An aspartate on an exposed loop, with a glutamate beside it and more acidic residues nearby, marks this site on a bacterial (R)-specific trans-2,3-enoyl acyl-CoA hydratase of the MaoC dehydratase family. The binder is an antibody Fv.

Target sequence: MEELNGYYFEDLDEGMTDLFGKTVTEADIAAFSGVSGDTNPVHLNEDYASQTMFKGRIAHGMLSAGLISAVFGTKLPGPGCIYVSQNLRFKAPVKIGDTVIARVTVTKLVPEKGFVEFDTVCTVGDKKVLVGEATLMVPKRG

Starting design: VH: QVQLVQSGAEVKKPGSSVKVSCKASGGFMSSGLAHWVRQAPGQGLEWIGRIIPFIGKANYNQKFKGRATITADKSTSTAYMELSSLRSEDTAVYYCARRGFTRKRRVEYWGQGTLVTVSS VL: QIQLTQSPSSLSASVGDRVTITCSASSSSRPRYWYQQKPGKAPKAWIYYATYLDSGVPSRFSGSGSGTDYTLTISSLQPEDFATYYCQQRYDGTRTFGGGTKVEIK

Backbone model:
């Protein structure tokens, strides 16, 4: 279905950007634990987590990375793109009730392979909680 | 309709600096690219550098690295290019170019140009 | 350092002529972009990604090429097409223009 496709490679240019925002809930963390298998008590057990340097439960770092994937898969480039590679650097914890904004920005186009490189960032307020880069393959029109 | 308005013409002495501004107005202009290009009298186009405002990172033609500084102020929709240690060879019209974007349309906007004259 | 060689540097042609301008890169660069500039005016984006016309570009213009060699063709030259045409390559956040091809009325 062509109507479901996002951008084609030829439609993209450097500096294009899009975002997605979500408030992290306890239910989100529980669901992510279940689907990922990451049941580390720092995410699920308040008594344990309150005694760590975080002073309470924190969301999985990879939950925030999932929001970056949501932007790629649904907005920019949208459906039809394929993850090639990604790097991530975790800068600060995310707590229940925090609103995470994931943003991606096109930084480079590689026409020969249909590869598009992105700057990726997640923020809570003005604080960067996750930074990185990603390469996606984006379909060409022809 | 987006318009790019550049600061006015300048006359500068050798060794000084110039800072040219480029303001977007007349429409929604998100955090796309800003490029700077110059053209000496009777000569071709020469790319100076660009910035992606959301990232805040600039890339430069190696010829100008160390002398050119490109910045952006998202709150005023303005990009800037500063060129230091001016020489007579820097006499040129300086253009800004910016990418606008909508889901179905690619548009490149150009400013009117700013003449910078370097003479003693 | 990337160098783009445009051929010819200038040409004279009559209305109705078929005009072809070439752009060759000195290395593995791919000069897929073209700009039109008229005297005293800012350049206009003209062809992108080797073959696509920018908005408002007449269909008598076409682009082609592969590897390091690209062409801009005007199938039937019109009075408003007399201008200088520049190729451009883009690489790793940088851009390089060719030297330009001036198309003049004969």
């Amino acid at each position: 279905m062509e109507e479901l496709n996002g951008y084609y490679f030829e439609d993209l240019d450097e500096g294009m950007t899009d975002l997605f925002g979500k408030t992290v809930t306890e239910a989100d963390i529980a669901a992510f634990s279940g689907v990922s298998g990451d049941t580390n008590p720092v995410h699920l057990n308040e008594d344990y987590a309150s005694q760590t340097m975080f002073k309470g439960r924190i969301a999985h770092g990879m939950l925030s990375a999932g929001l970056i994937s949501a932007v790629f898969g649904t907005k920019l480039p949208g459906p039809g793109c394929i993850y090639v590679s990604q790097n991530l650097r975790f800068k600060a914890p995310v707590k229940i009730g925090d609103t995470v904004i994931a943003r991606v920005t096109v930084t480079k186009l590689v026409p020969e392979k249909g590869f598009v490189e992105f700057d990726t960032v997640c923020t809570v307020g003005d604080k960067k909680v996750l930074v990185g880069e990603a390469t996606l393959m984006v379909p060409k029109r022809g | 309709q987006v318009q790019l308005v550049q600061s006015g013409a300048e006359v500068k002495k050798p060794g000084s600096s110039v800072k040219v501004s480029c303001k977007a107005s007349g429409g929604f202009m998100s955090s796309g690219l800003a490029h700077w290009v110059r053209q000496a009298p009777g000569q071709g186009l020469e790319w100076i550098g660009r910035i992606i405002p959301f990232i805040g990172k600039a890339n430069y033609n190696q010829k100008f690295k160390g002398r050119a500084t490109i910045t952006a102020d998202k709150s005023t929709s303005t990009a800037y290019m500063e060129l230091s240690s001016l020489r007579s060879e820097d006499t040129a019209v300086y253009y800004c170019a910016r990418r606008g974007f909508t889901r179905k349309r690619r548009v490149e906007y150009w400013g009117q140009g700013t003449l910078v004259t370097v003479s003693s | 350092q990337i160098q783009l060689t445009q051929s010819p540097s200038s040409l004279s042609a009559s209305v109705g002529d078929r005009v072809t301008i070439t752009c060759s890169a000195s290395s593995s660069s791919r000069p897929r972009y073209w700009y039109q500039q008229k005297p005293g005016k800012a350049p206009k984006a003209w062809i992108y990604y080797a073959t696509y016309l920018d908005s408002g570009v007449p269909s008598r213009f076409s682009g082609s090429g592969s590897g390091t060699d690209y062409t801009l063709t005007i199938s039937s030259l019109q009075p408003e097409d007399f201008a200088t045409y520049y190729c451009q390559q883009r690489y790793d956040g940088t851009r390089t223009f060719g030297g330009g091809t001036k198309v003049e009325i004969k």

All structures and binding effects described here are computed predictions, not laboratory measurements. Binder residues are marked VH or VL, and all others belong to the target. Numbering runs sequentially along each chain, without an antibody scheme. Each round starts from the baseline, the best design so far.

Q: What comes of VH R103G, which removes a CDR-H3 arginine that grazes target N5, G6 and Y7?

A: Predicted affinity holds about level, and the baseline stays. The glycine keeps only a faint contact with Y7, so the long side chain probably contributes little.

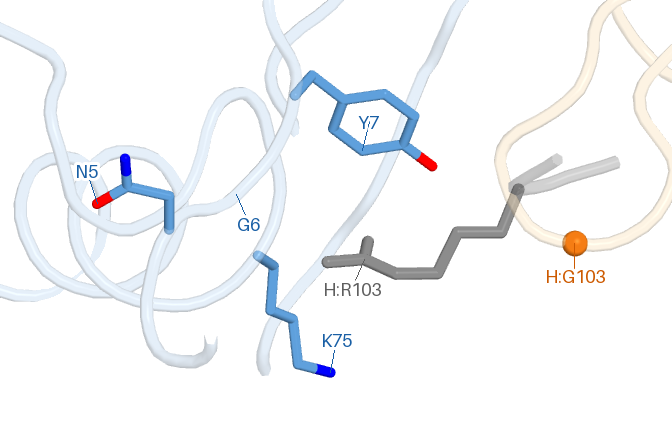
VH R103G near target N5, G6 and Y7, with the old side chain in gray, the new residue in orange and the target in blue. Throughout, dashed lines are the polar contacts of just the one model drawn; only those that persist from model to model count as bonds in the text.

Q: VH F54 in CDR-H2 rests against target T17 and R103. How does VH F54V fare?

A: Predicted affinity rises, making this the baseline. Valine keeps both contacts and adds T105, suggesting that a compact, branched side chain fits these strands better than a ring. Elsewhere, VL Y49 trades its contact with P111 for a hydrogen bond to the L12 backbone.

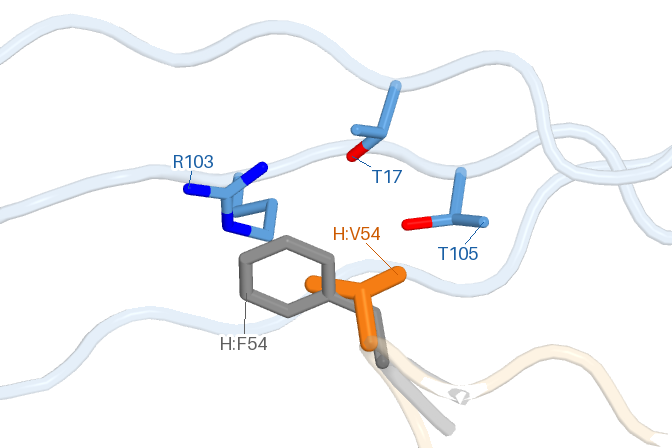
VH F54V beside target T17, R103 and T105.

Q: Next door, VH I55 lies against target T105 and D119. What does VH I55P do?

A: Predicted affinity falls sharply, and the mutation is dropped. The variant cannot be placed reliably on the target. Proline may distort the loop while removing the isoleucine's packing surface.

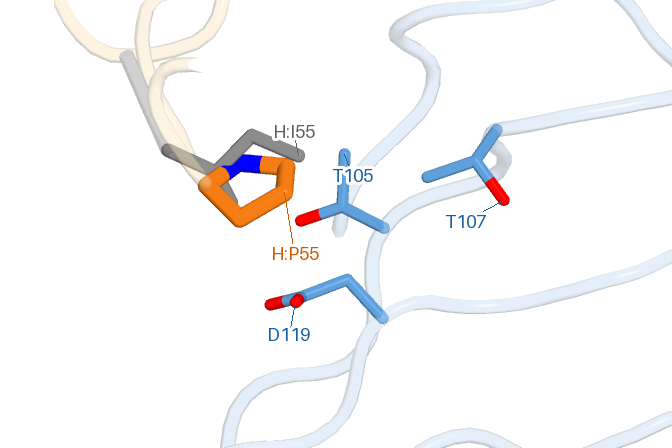
VH I55P, laid onto the earlier design's pose, near target T105, T107 and D119.

Q: What if the same isoleucine, against T105 and D119, undergoes VH I55H?

A: Here too predicted affinity falls steeply, so isoleucine stays. Histidine keeps both contacts and hydrogen-bonds to D119, but the pose shifts, VL R30 stops packing against E112, and VL Y49 loses its bond to L12. Both replacements suggest that this spot suits isoleucine's nonpolar shape.

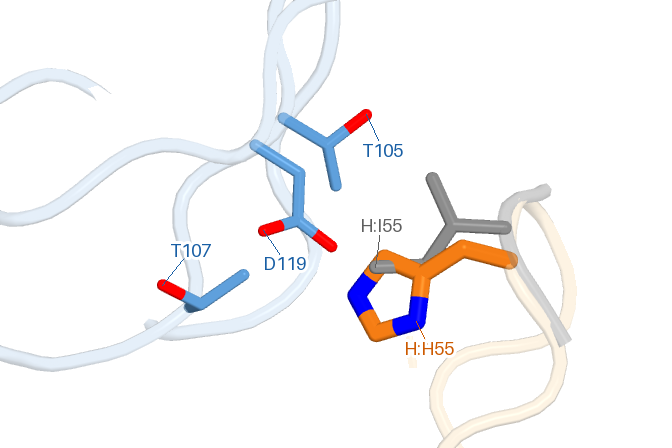
VH I55H among target T105, T107 and D119.

Q: VL R30 in CDR-L1 leans on target E112 and forms a salt bridge with it. What follows from VL R30L?

A: There is little change in predicted affinity, and the baseline stands. Leucine only brushes E112. The bridge seems dispensable, perhaps because water competes for these charges.

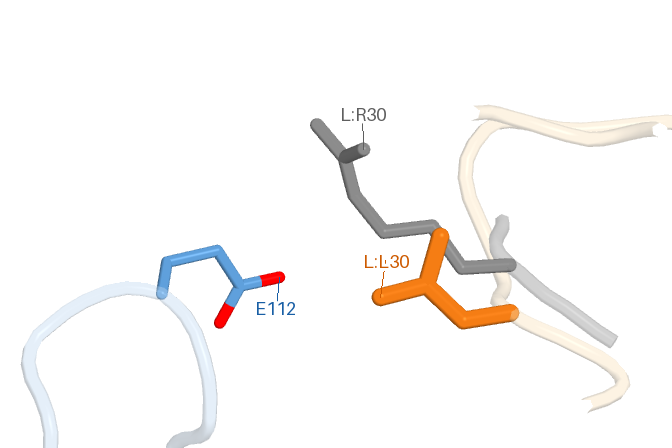
VL R30L next to target E112.

Q: VH R99 in CDR-H3 presses against target D13 in a salt bridge. What is the effect of VH R99E?

A: Predicted affinity falls a long way, and arginine is retained. No dependable pose emerges. The likely cause is that an attraction to D13 becomes a repulsion from an already acidic loop.

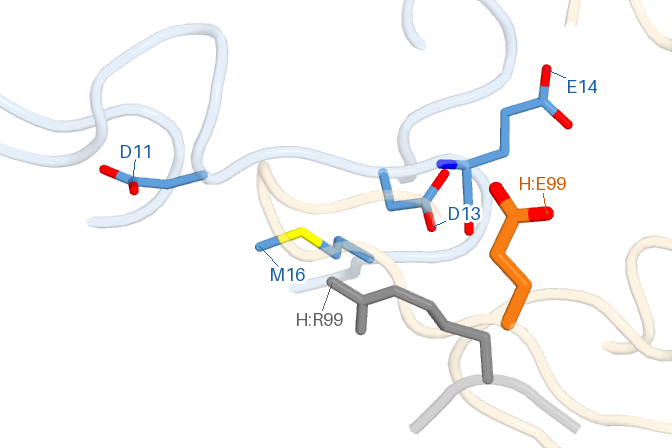
VH R99E, laid onto the earlier design's pose, near target D11, D13, E14 and M16.

Q: VH G32 in CDR-H1 hydrogen-bonds to target G15, backbone to backbone. How does VH G32K turn out?

A: Predicted affinity falls, so glycine remains. The backbone bond disappears, and lysine merely skims T17. A side chain here probably keeps the two backbones from approaching closely.

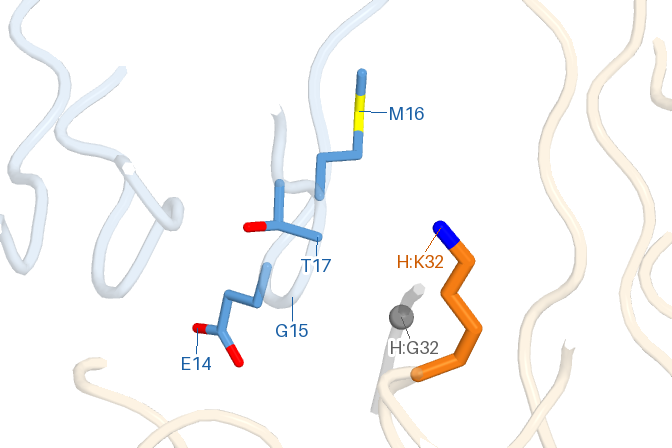
VH G32K alongside target E14, G15, M16 and T17.

Q: Its neighbor VH L33 sits against target E14. What happens with VH L33I?

A: Predicted affinity is about the same, and the mutation is not kept. Isoleucine also meets E14, so the position of the branch appears to matter little.

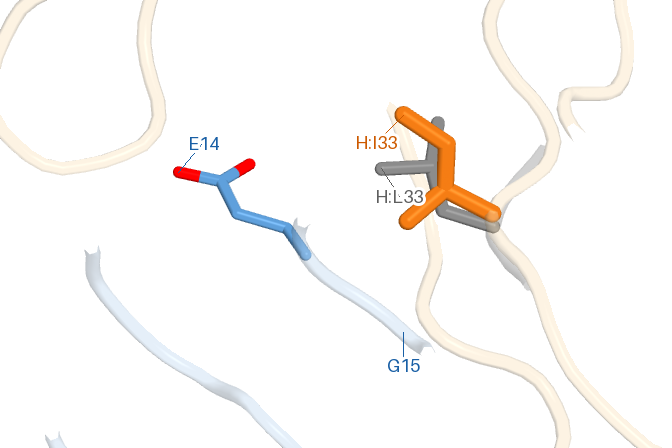
VH L33I near target E14 and G15.

Q: VL R90 in CDR-L3 forms a salt bridge with target D13. What does VL R90L bring?

A: This round brings a rise in predicted affinity and a new baseline. Leucine settles against E14, while VL R95 picks up a bridge to D13. Removing one arginine may ease crowding among positive charges and let another take over its role.

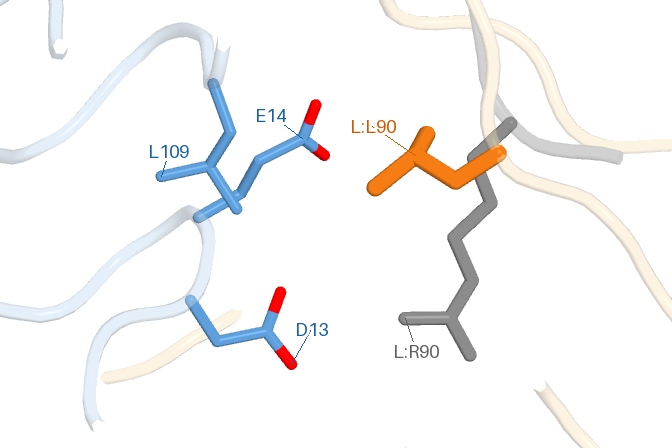
VL R90L with target D13, E14 and L109.

Q: VL P31 in CDR-L1 has no consistent contact with the target. What about VL P31L?

A: Predicted affinity rises, and the mutation joins the baseline. Leucine reaches L109 and P111, plausibly covering a nonpolar patch that proline leaves exposed. VL R95 also gains a salt bridge to E14, as VL L90 loses its contact there.

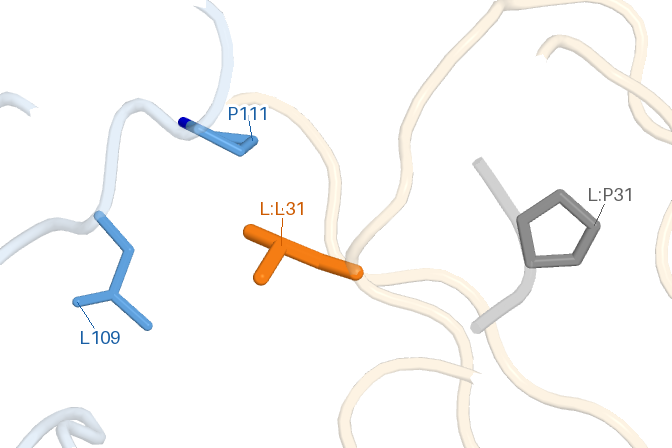
VL P31L by target L109 and P111, with the old binder laid onto the new pose.

Q: VH R106 in CDR-H3 is salt-bridged to target D13. Where does VH R106N lead?

A: It leads to a fall in predicted affinity and is set aside. Asparagine finds no lasting contact, VL L31 leaves L109 and P111, and VL Y52 leaves E10. New links form, from VH K57 to D119 and from VL R32 to D13 and the L12 backbone, but they apparently cannot replace the lost bridge and packing.

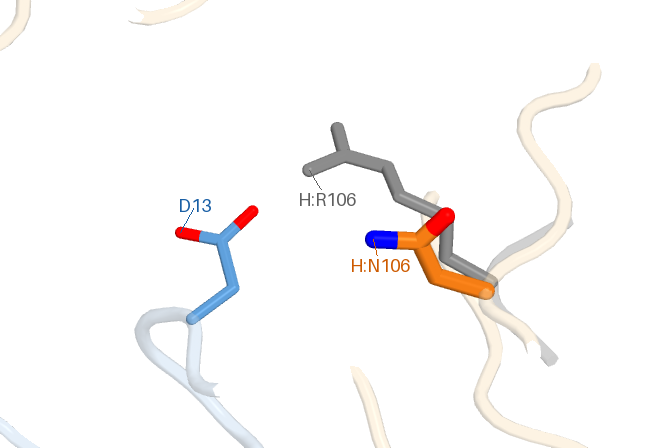
VH R106N facing target D13.

Q: VH L33 contacts target E14, while VH R103 and VL R30 now lack any regular partner. What results from VH L33T + VH R103G + VL R30E?

A: Predicted affinity rises, and all three enter the baseline. VH T33 stays against E14, VH G103 grazes Y7 and M16, and VL E30 brushes P111. VH R106 now packs against D13, VL Y49 bonds to the L12 backbone but loses F9, and VH K104 comes near the like-charged R141. No single mutation can take the credit, and VH R103G alone makes little difference on the starting design.

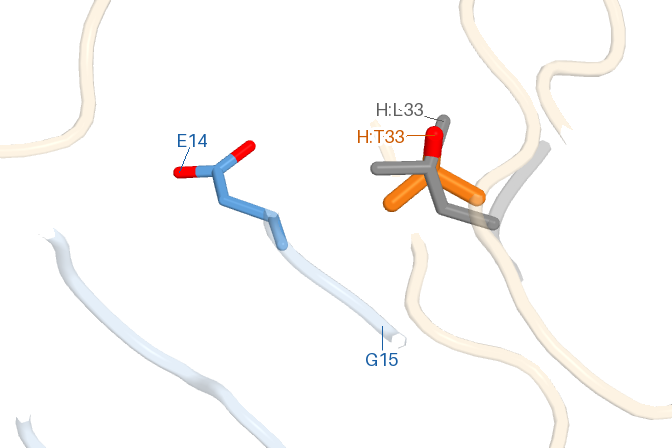
VH L33T beside target E14 and G15.

Q: VL E30 has only a glancing contact with target P111. What does removing its charge through VL E30Q do?

A: Predicted affinity hardly moves, and glutamate stays. Glutamine meets P111 just as lightly, suggesting that the negative charge is not needed.

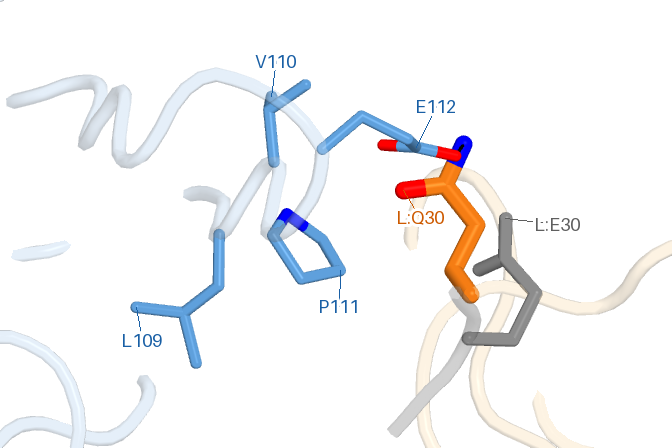
VL E30Q near target L109, V110, P111 and E112.

Q: And if that glutamate at the fringe of P111 turns nonpolar, as VL E30I?

A: Predicted affinity again stays level, leaving the baseline intact. Isoleucine also just skims P111. This position seems too peripheral for its chemistry to count for much.

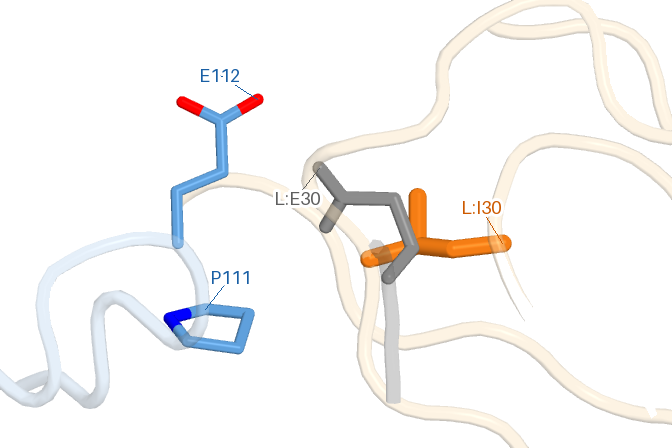
VL E30I near target P111 and E112.

Q: VH F101 in CDR-H3 lies over target D13 and M16. How does VH F101R compare?

A: The two are similar in predicted affinity, so phenylalanine remains. Arginine keeps M16 and hydrogen-bonds to the D11 backbone. Meanwhile VH S31 loses its bond to the T17 backbone, and VH K104 parts from Y7 and R141. Gains and losses may simply cancel.

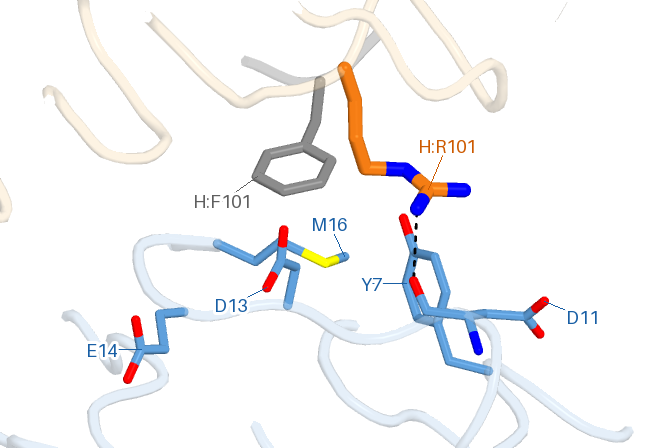
VH F101R among target Y7, D11, D13, E14 and M16.

Q: VH V54 nestles against target T17, R103 and T105. What is the result of VH V54Y?

A: Predicted affinity falls, and valine is kept. Tyrosine contacts T17 and R103 and hydrogen-bonds to the latter, but it misses T105, and VH S31 loses its bond to T17. Phenylalanine misses T105 too, which supports the idea that rings fit less well here.

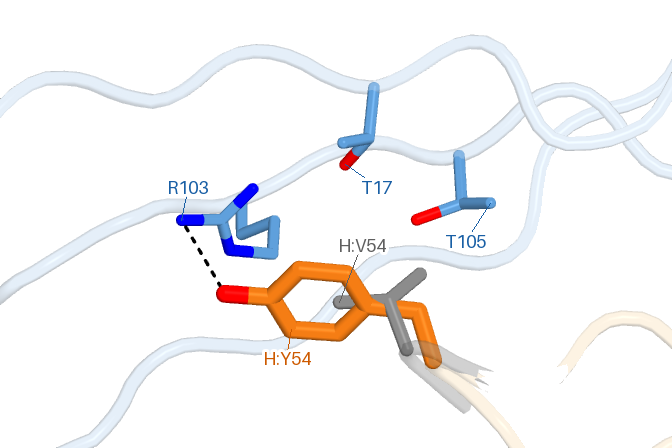
VH V54Y beside target T17, R103 and T105.

Q: VL G93 in CDR-L3 lies just within reach of target E14 and K108. What does VL G93S change?

A: Predicted affinity is essentially unchanged, and the baseline holds. Serine hydrogen-bonds to E14 and the T107 backbone. The contacts do not explain why this brings no gain.

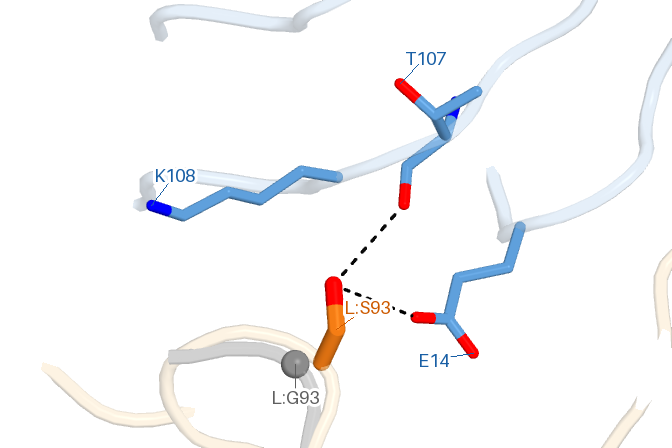
VL G93S with target E14, T107 and K108.

The best design overall carries VH L33T + VH F54V + VH R103G + VL R30E + VL P31L + VL R90L. Its predicted affinity is far above that of the start, and its interface is modelled with confidence.

Final design: VH: QVQLVQSGAEVKKPGSSVKVSCKASGGFMSSGTAHWVRQAPGQGLEWIGRIIPVIGKANYNQKFKGRATITADKSTSTAYMELSSLRSEDTAVYYCARRGFTGKRRVEYWGQGTLVTVSS VL: QIQLTQSPSSLSASVGDRVTITCSASSSSELRYWYQQKPGKAPKAWIYYATYLDSGVPSRFSGSGSGTDYTLTISSLQPEDFATYYCQQLYDGTRTFGGGTKVEIK

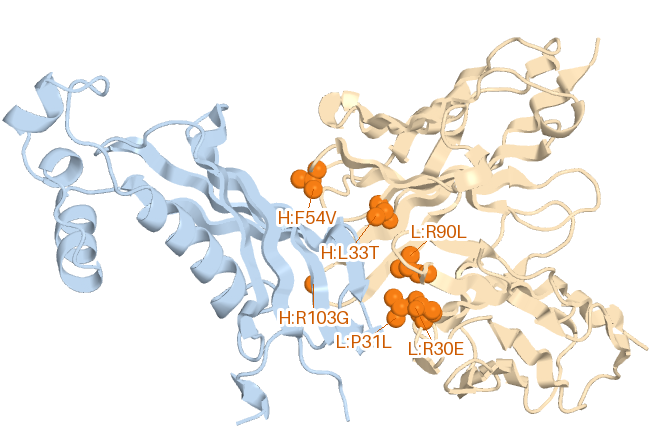
The whole final complex, with the target in pale blue, the binder in pale orange and side chains that differ from the start as orange spheres.

Against this target, the predictions favor well-placed positive charge around the acidic loop. VH R99 and VH R106 pair with D13, VH R50 with E14, and VL R95 with both. Placement seems to matter more than total charge, since leucine outperforms arginine at VL 90.

Around that center they favor close-fitting aliphatic side chains: valine at VH 54 against T17, R103 and T105, isoleucine at VH 55 against T105 and D119, and leucine at VL 31 against L109 and P111. Glycine at VH 32 allows the backbone bond to G15. VL 30 tolerates varied chemistry, while VH 101 accepts arginine and VL 93 serine.

The predictions argue against reversing the charge at VH 99 or removing it at VH 106, and against a long side chain at VH 32, aromatic rings at VH 54, and proline or histidine at VH 55. They give no reason to trade good packing for an extra hydrogen bond.